Biochemist: What is the target, and where does the antibody sit on it?

Structural biologist: It is a thioredoxin-like fold domain-containing protein from a Candidatus Bathyarchaeota archaeon. The site covers a helix and nearby loops and strands. All structures and changes in binding here are computed, not measured.

Biochemist: Here is the target sequence: MEEEAVLFVKSEKIEHVEWSMPHHDHWCSAGYRATKTDFVLGEEDRKAVEALEKSGLNYKVIDLTFASAATRLKAKLEGVNTTPTLTYKGRKIKGLQQILNMLTAVANIQQK

And here is the starting antibody Fv: VH: EVQLEQSGAELMKPGASVKISCKATGYSFSWSYMEWIKQRPGHSLEWIGEIDPKDGILYYNEKVKGKVTFTADASSNTAYMQLSSLTSEDSAVYYCARVADGQLYWGQGTTLTVSS VL: DIELTQSPATLSVTPGDSVSLSCRASQSVGESLHWYQQKSHESPRLLIKYASERASGIPSRFSGSGSGTDFTLSINSVETEDFGVYFCQQSDSDSVTFGGGTKLDIK

Predicted structure:
């Protein structure tokens, strides 16, 4: 059975400052500041996901932002301290460029 | 070397609030969770939660919801834990901790005593 | 939450003795079980991760074994600096929990 590749990513918290006008009936002209929160993958994490999707490997993606406390601690103790980080066949590859290089090497081997 | 330096012991009255600090030195606040742990005398260690000090993402143990608030100041490499509406059950040593370079580092602990 | 039960609560030994400390989980945690040492008036220190892997800088007299629900920390030839409290901790479930501790005392 083919070993599964596991990609670790971490969605980034993005806070938006939104200004709203006061209600016409009772307020001065000054607006109120409101904050909205979104979570988005950084460019390197997103590109790593895309490359892994195109690789043909069996894989899963773990977004550490939404993982349980146990999963986050487990990843840290196993040496996952940056993202993107790919684990495959006992190897741990950190960083987008290094992941891309490994996926290219795997594709070349599989063509033989 | 990573070091975590916590603020000093606190003696507080019931109903008050307290803010405990944990300053990291040895390298910058990278993306790495700061853990908070409670240790009451005669009780087990209890995980309170964690904060990513870079972007403020927070995780609380459900048992402390409403009691605890985490904040961080990335520019000073300092994480904070505020406990509100203090009771005698909050008397404990509180630790911050983090994983860095495959190692688990703990602060020295902050003793909180809540008494009338 | 997964409960971790440590036994014995206190273990009195003479330096040079070899000892074993037990940690039992209420359900399987696989190998996601870690051991900490806490000396008097100090913060905890990670000793063993994943049941059997010594953390960096930990002397070889410390070893861990077990999987599933039953785990053992062994100290071969206890030294005077080894006295203190030992905690197990699991990281397999959605939460992180600790055992109640075993106090290793001088006899």

Numbering runs sequentially along each chain, with H: for heavy, L: for light and no prefix for the target. Each round is compared with the parent sequence, the best design so far. What comes of H:Asp52→Gly with L:Tyr50→Lys?

Structural biologist: H:Asp52 forms a salt bridge with Lys10, while L:Tyr50 lies against Lys74, Leu77 and Glu78 and hydrogen-bonds to the Lys74 backbone. The pair ranks lower, with no reliable pose. Losing the bridge or placing lysine near Lys74 could each be responsible.

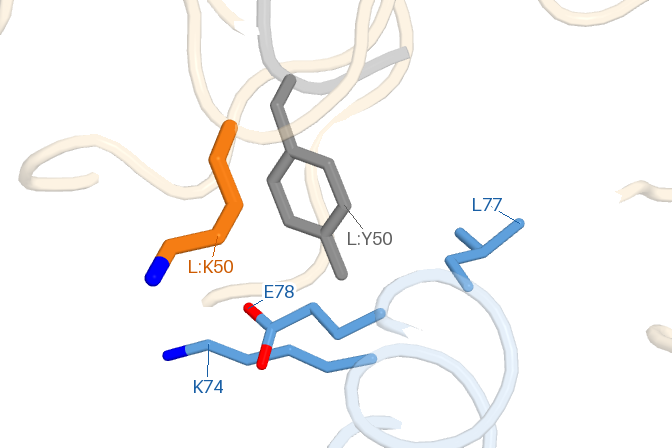
L:Tyr50→Lys beside Lys74, Leu77 and Glu78, with the old side chain gray, the new one orange and target residues blue. The close-ups each come from a single predicted structure, whose polar contacts are dashed; a bond that most other predictions lack is treated as absent in the text.

Biochemist: What about H:Asp55→Glu?

Structural biologist: This CDR-H2 aspartate pairs with Lys10 and touches Lys13. The swap is predicted to strengthen binding and enters the parent sequence. Glutamate gives up the salt bridge for a hydrogen bond to the Lys13 backbone, while H:Ile57 loses contact with Thr65. The longer reach may suit this strand better.

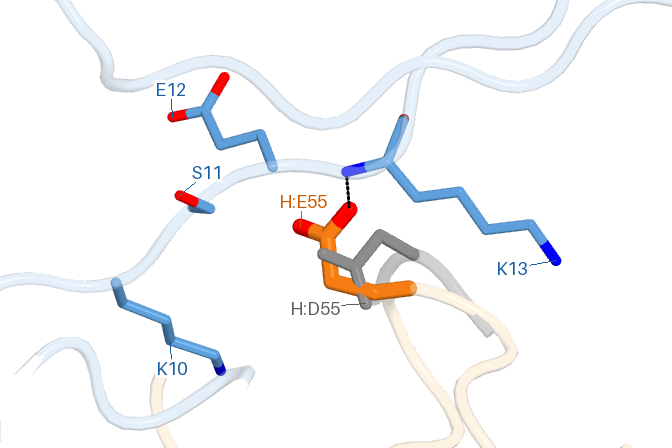
H:Asp55→Glu with target residues Lys10 through Lys13.

Biochemist: And H:Gly102→Thr with L:Glu53→Arg?

Structural biologist: The CDR-H3 glycine only grazes Lys76 and Leu77, and L:Glu53 has no stable contact. The variant ranks higher, so both swaps carry forward. Threonine rests against Leu77, plausibly adding a little hydrophobic packing. The arginine makes no lasting contact, though its charge might contribute.

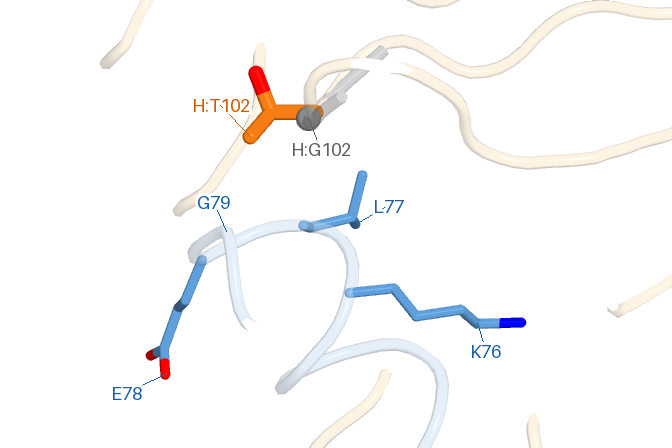
H:Gly102→Thr with target residues Lys76 through Gly79.

Biochemist: How does H:Glu55→Lys fare with H:Tyr59→Gln?

Structural biologist: In the current parent, H:Glu55 lies against Glu12, and H:Tyr59 leans on Arg72 and hydrogen-bonds to the Thr65 backbone. These swaps are expected to reduce affinity sharply, and the pose becomes uncertain. Lysine may be repelled by Lys10 and Lys13, and glutamine lacks the ring that meets Arg72.

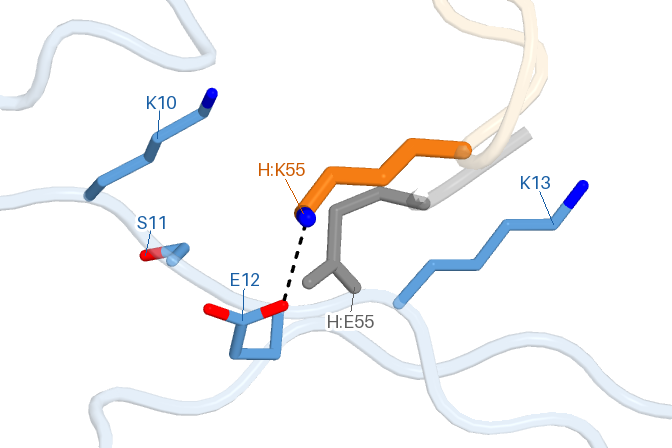
H:Glu55→Lys with target residues Lys10 through Lys13.

Biochemist: What of H:Tyr59→Phe with L:Ser93→Asp?

Structural biologist: The tyrosine has those same contacts, and the CDR-L3 serine skims Ser68 and Ala70. This pair ranks far lower, without a dependable pose. Phenylalanine keeps the ring but lacks the hydroxyl that presumably bonds to Thr65, although the new charge could also be at fault.

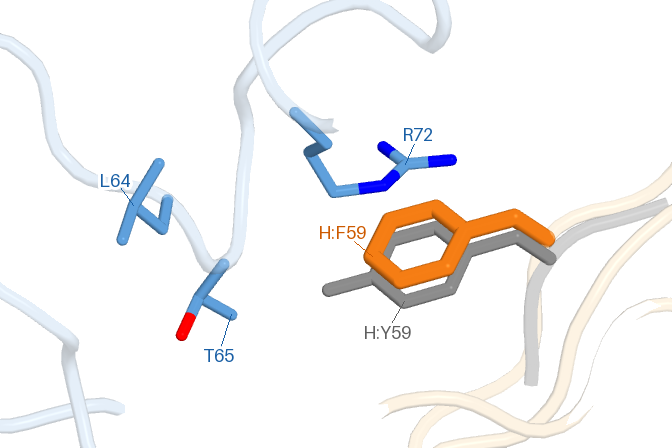
H:Tyr59→Phe near Leu64, Thr65 and Arg72.

Biochemist: Suppose the swap is H:Trp31→Tyr?

Structural biologist: That CDR-H1 tryptophan covers Lys10, Asn81 and Thr82. Predicted binding is essentially unchanged, and the parent stays. Tyrosine holds no steady contact, which suggests that the tryptophan's packing contributes less than its size implies.

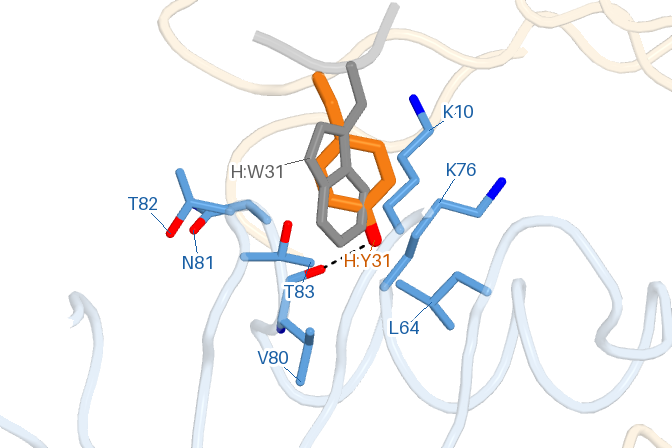
H:Trp31→Tyr among Lys10, Leu64, Asn81, Thr82 and their neighbors.

Biochemist: And H:Gly56→Tyr with L:Gln89→Val?

Structural biologist: The glycine's backbone hydrogen-bonds to Lys13, and the glutamine brushes Leu73. The combination is predicted to weaken binding. Tyrosine keeps the backbone bond, valine makes no stable contact, and L:Ser93 gains a backbone bond to Ser68. Those contacts don't explain the loss, though replacing glycine might strain the loop.

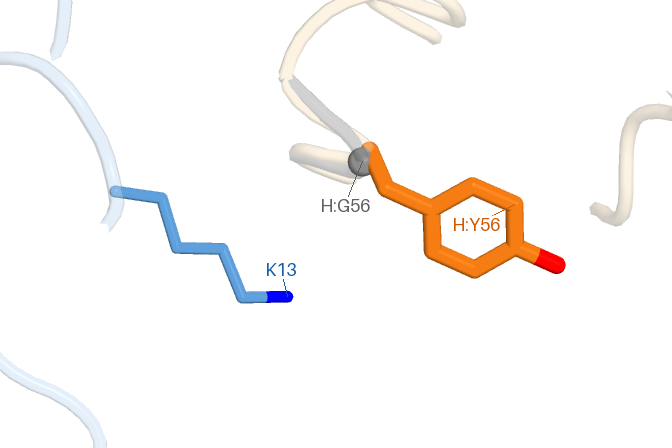
H:Gly56→Tyr beside Lys13.

Biochemist: What does H:Thr102→Tyr do?

Structural biologist: Threonine sits against Leu77, and replacing it is expected to reduce affinity. Tyrosine contacts Glu78 and Gly79 instead, so the large ring seems to overshoot the leucine.

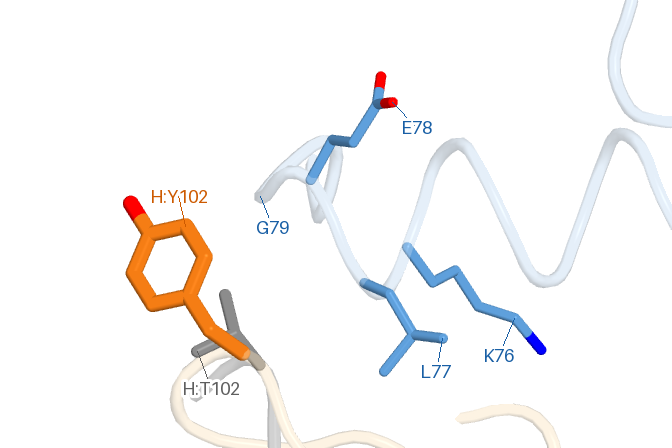
H:Thr102→Tyr with target residues Lys76 through Gly79.

Biochemist: How about H:Ser30→His with L:Tyr50→Ser?

Structural biologist: H:Ser30 only just reaches Asn81, while L:Tyr50 still has its bond to the Lys74 backbone and its packing on Lys74, Leu77 and Glu78. Together the swaps are expected to enhance affinity, and both join the parent sequence. Histidine has no lasting contact, serine merely grazes Glu78, and H:Tyr33 loses its packing on Lys10. The gain isn't evident from these contacts. Perhaps a smaller residue lets the light chain settle better against the helix.

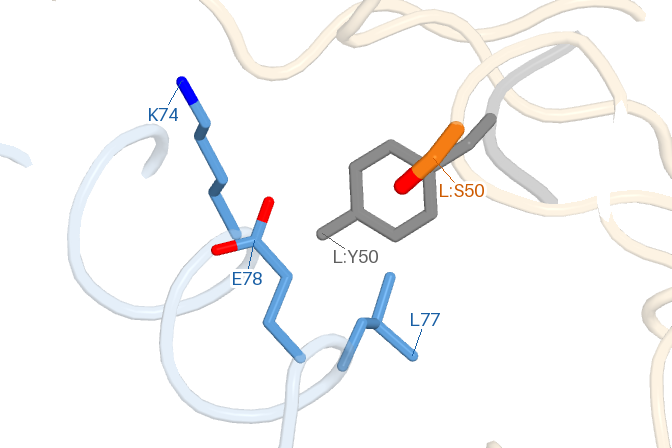
L:Tyr50→Ser beside Lys74, Leu77 and Glu78.

Biochemist: What happens with H:Ser32→Tyr and L:Ser32→Asn?

Structural biologist: The heavy-chain serine has no stable contact, whereas the light-chain one touches Lys74 and hydrogen-bonds to it. The result ranks lower. Asparagine keeps the touch but loses the bond, and L:Ser91 picks up Leu73. The new tyrosine meets Asn81, while H:Trp31 loses Lys10, Leu64 and Asn81. Either the missing bond or a disturbed CDR-H1 could account for it.

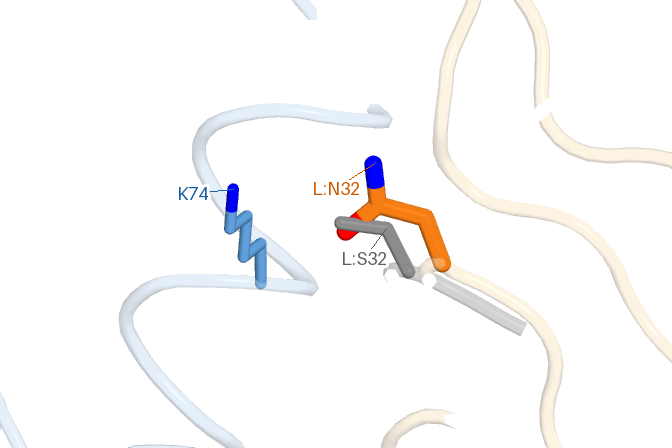
L:Ser32→Asn beside Lys74.

Biochemist: And H:Asp101→Gly with L:Ser50→Tyr?

Structural biologist: The aspartate holds no steady contact, and the serine just brushes Glu78. Binding is predicted to weaken. Glycine skims Lys76 and Asn81, and tyrosine recovers its earlier contacts, but L:Ser32 stops packing on Lys74 and H:Tyr59 on Thr65. The ring may compete with L:Ser32 for the lysine, or glycine may loosen CDR-H3.

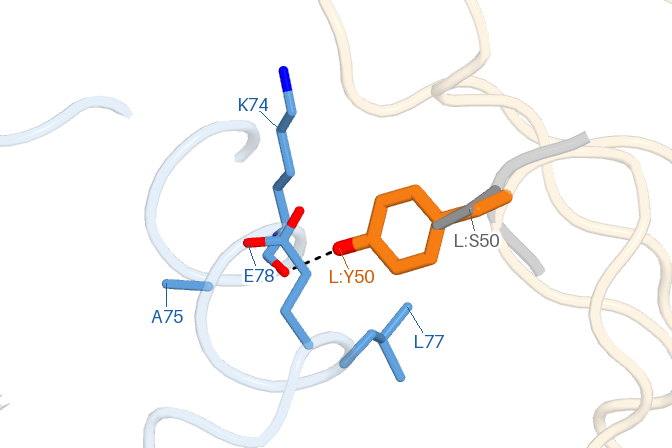
L:Ser50→Tyr near Lys74, Ala75, Leu77 and Glu78.

Biochemist: What if H:Thr102→Gly accompanies L:Ser50→Tyr?

Structural biologist: That replaces the threonine on Leu77 and the serine near Glu78. The variant ranks far lower. Glycine hardly reaches Lys76 and Leu77, and tyrosine packs only on Glu78. L:Asp94 gains Ser68, but L:Ser32 loses Lys74 entirely and L:Ser91 loses Ala70. The hold on the helix probably suffers at several points, and neither swap can be blamed alone.

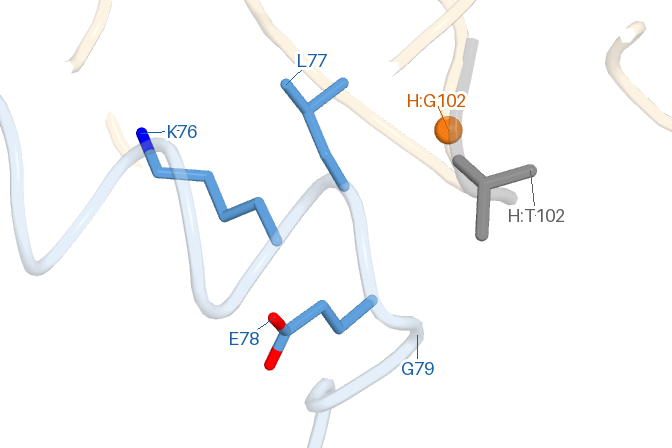
H:Thr102→Gly with target residues Lys76 through Gly79.

Biochemist: What about L:Asp94→Asn?

Structural biologist: This CDR-L3 aspartate lightly touches Ser68, Ala69 and Ala70. The swap ranks about level, and the parent is kept. Asparagine still skims Ser68 and Ala70, while H:Gly56 loses its bond to Lys13 and H:Tyr59 its packing on Thr65. Charge seems to matter little at this edge.

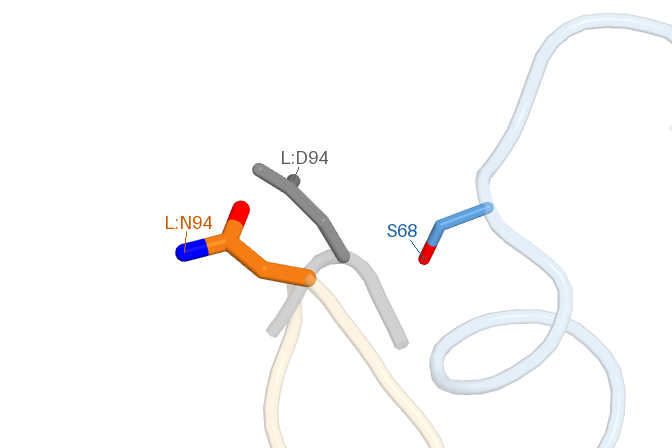
L:Asp94→Asn beside Ser68.

Biochemist: And H:Glu35→Leu with H:Glu50→Lys?

Structural biologist: Both glutamates form salt bridges with Lys76, and H:Glu50 also pairs with and lies against Arg72. A large drop in affinity is expected, and no trustworthy pose emerges. The likely reason is that two acids facing a basic patch give way to a hydrophobic residue and a repelling positive charge.

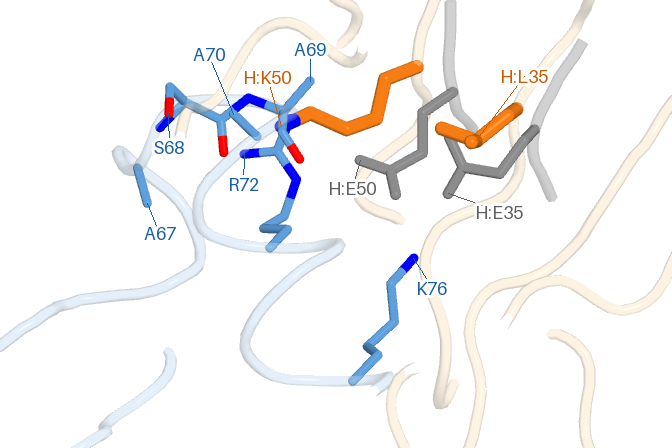
H:Glu50→Lys and H:Glu35→Leu, laid onto the parent's pose, near Arg72, Lys76 and Ala67 through Ala70.

Biochemist: How does H:Val99→Ile do?

Structural biologist: The CDR-H3 valine nestles against Lys76 and Leu77. Isoleucine ranks lower, even though it keeps both contacts and adds Leu73. Its extra carbon may crowd an already snug fit.

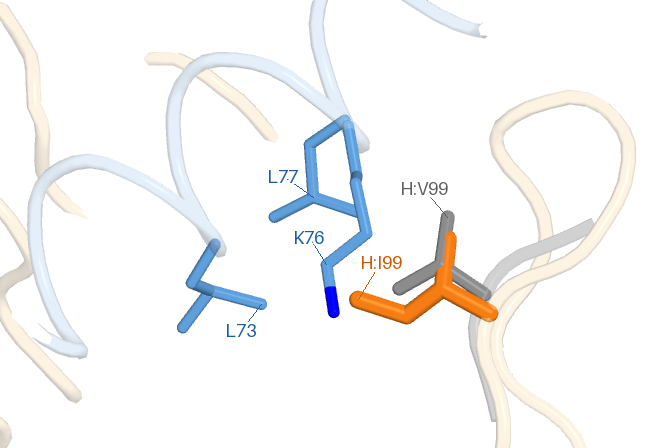
H:Val99→Ile among Leu73, Lys76 and Leu77.

Biochemist: What about H:Glu50→Ala with H:Tyr59→Leu?

Structural biologist: The glutamate bridges Arg72 and Lys76, and the tyrosine packs on Thr65 and Arg72 while bonding to the Thr65 backbone. The pair is predicted to weaken binding greatly, leaving no credible pose. Neither replacement can make those polar interactions, so Arg72 probably loses two partners at once.

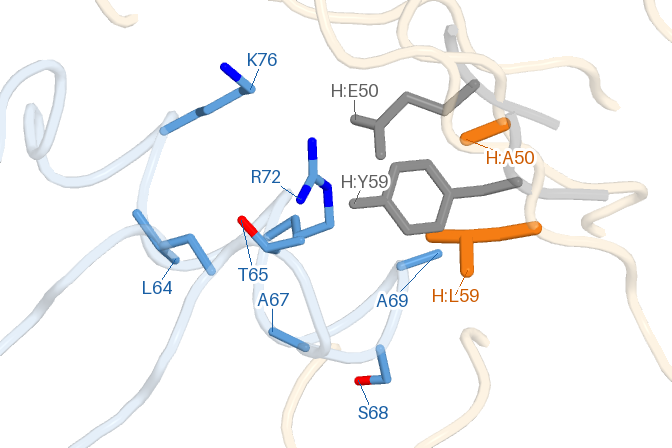
H:Tyr59→Leu and H:Glu50→Ala near Thr65, Arg72, Lys76 and their neighbors.

Biochemist: Which design is best overall?

Structural biologist: The one carrying H:Ser30→His, H:Asp55→Glu, H:Gly102→Thr, L:Tyr50→Ser and L:Glu53→Arg. It ranks far higher than the start, with a moderately confident predicted interface.

Its sequence is: VH: EVQLEQSGAELMKPGASVKISCKATGYSFHWSYMEWIKQRPGHSLEWIGEIDPKEGILYYNEKVKGKVTFTADASSNTAYMQLSSLTSEDSAVYYCARVADTQLYWGQGTTLTVSS VL: DIELTQSPATLSVTPGDSVSLSCRASQSVGESLHWYQQKSHESPRLLIKSASRRASGIPSRFSGSGSGTDFTLSINSVETEDFGVYFCQQSDSDSVTFGGGTKLDIK

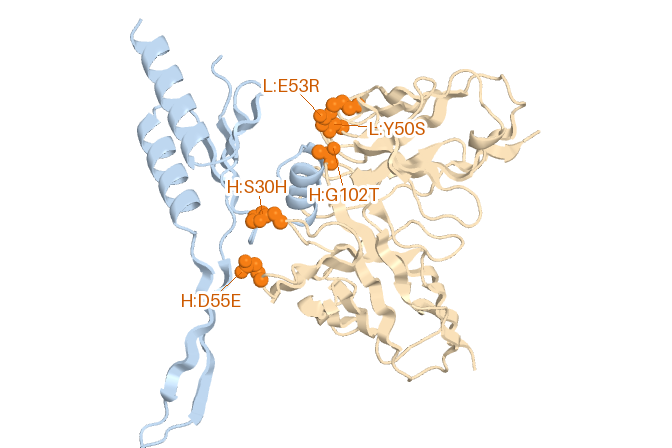
The final complex, with the target pale blue, the binder pale orange and side chains that differ from the start as orange spheres.

Biochemist: So what does this target want from a binder?

Structural biologist: The predictions favor acids facing its basic residues: H:Glu35 and H:Glu50 at Lys76, H:Glu50 at Arg72, and H:Asp52 at Lys10. They also favor tyrosine at H:59, for Arg72 and the Thr65 backbone. These positions change only in paired swaps, so their individual shares are uncertain.

Single swaps support glutamate over aspartate at H:55, and compact side chains around Leu77: valine over isoleucine at H:99, and threonine over tyrosine at H:102. Paired swaps point more tentatively to serines at L:32 and L:50 near Lys74, and glycine at H:56. H:31 and L:94 each tolerate a conservative change.

The predictions argue against removing those acids, putting lysine opposite the basic residues, or adding bulk along the helix just to make more contacts.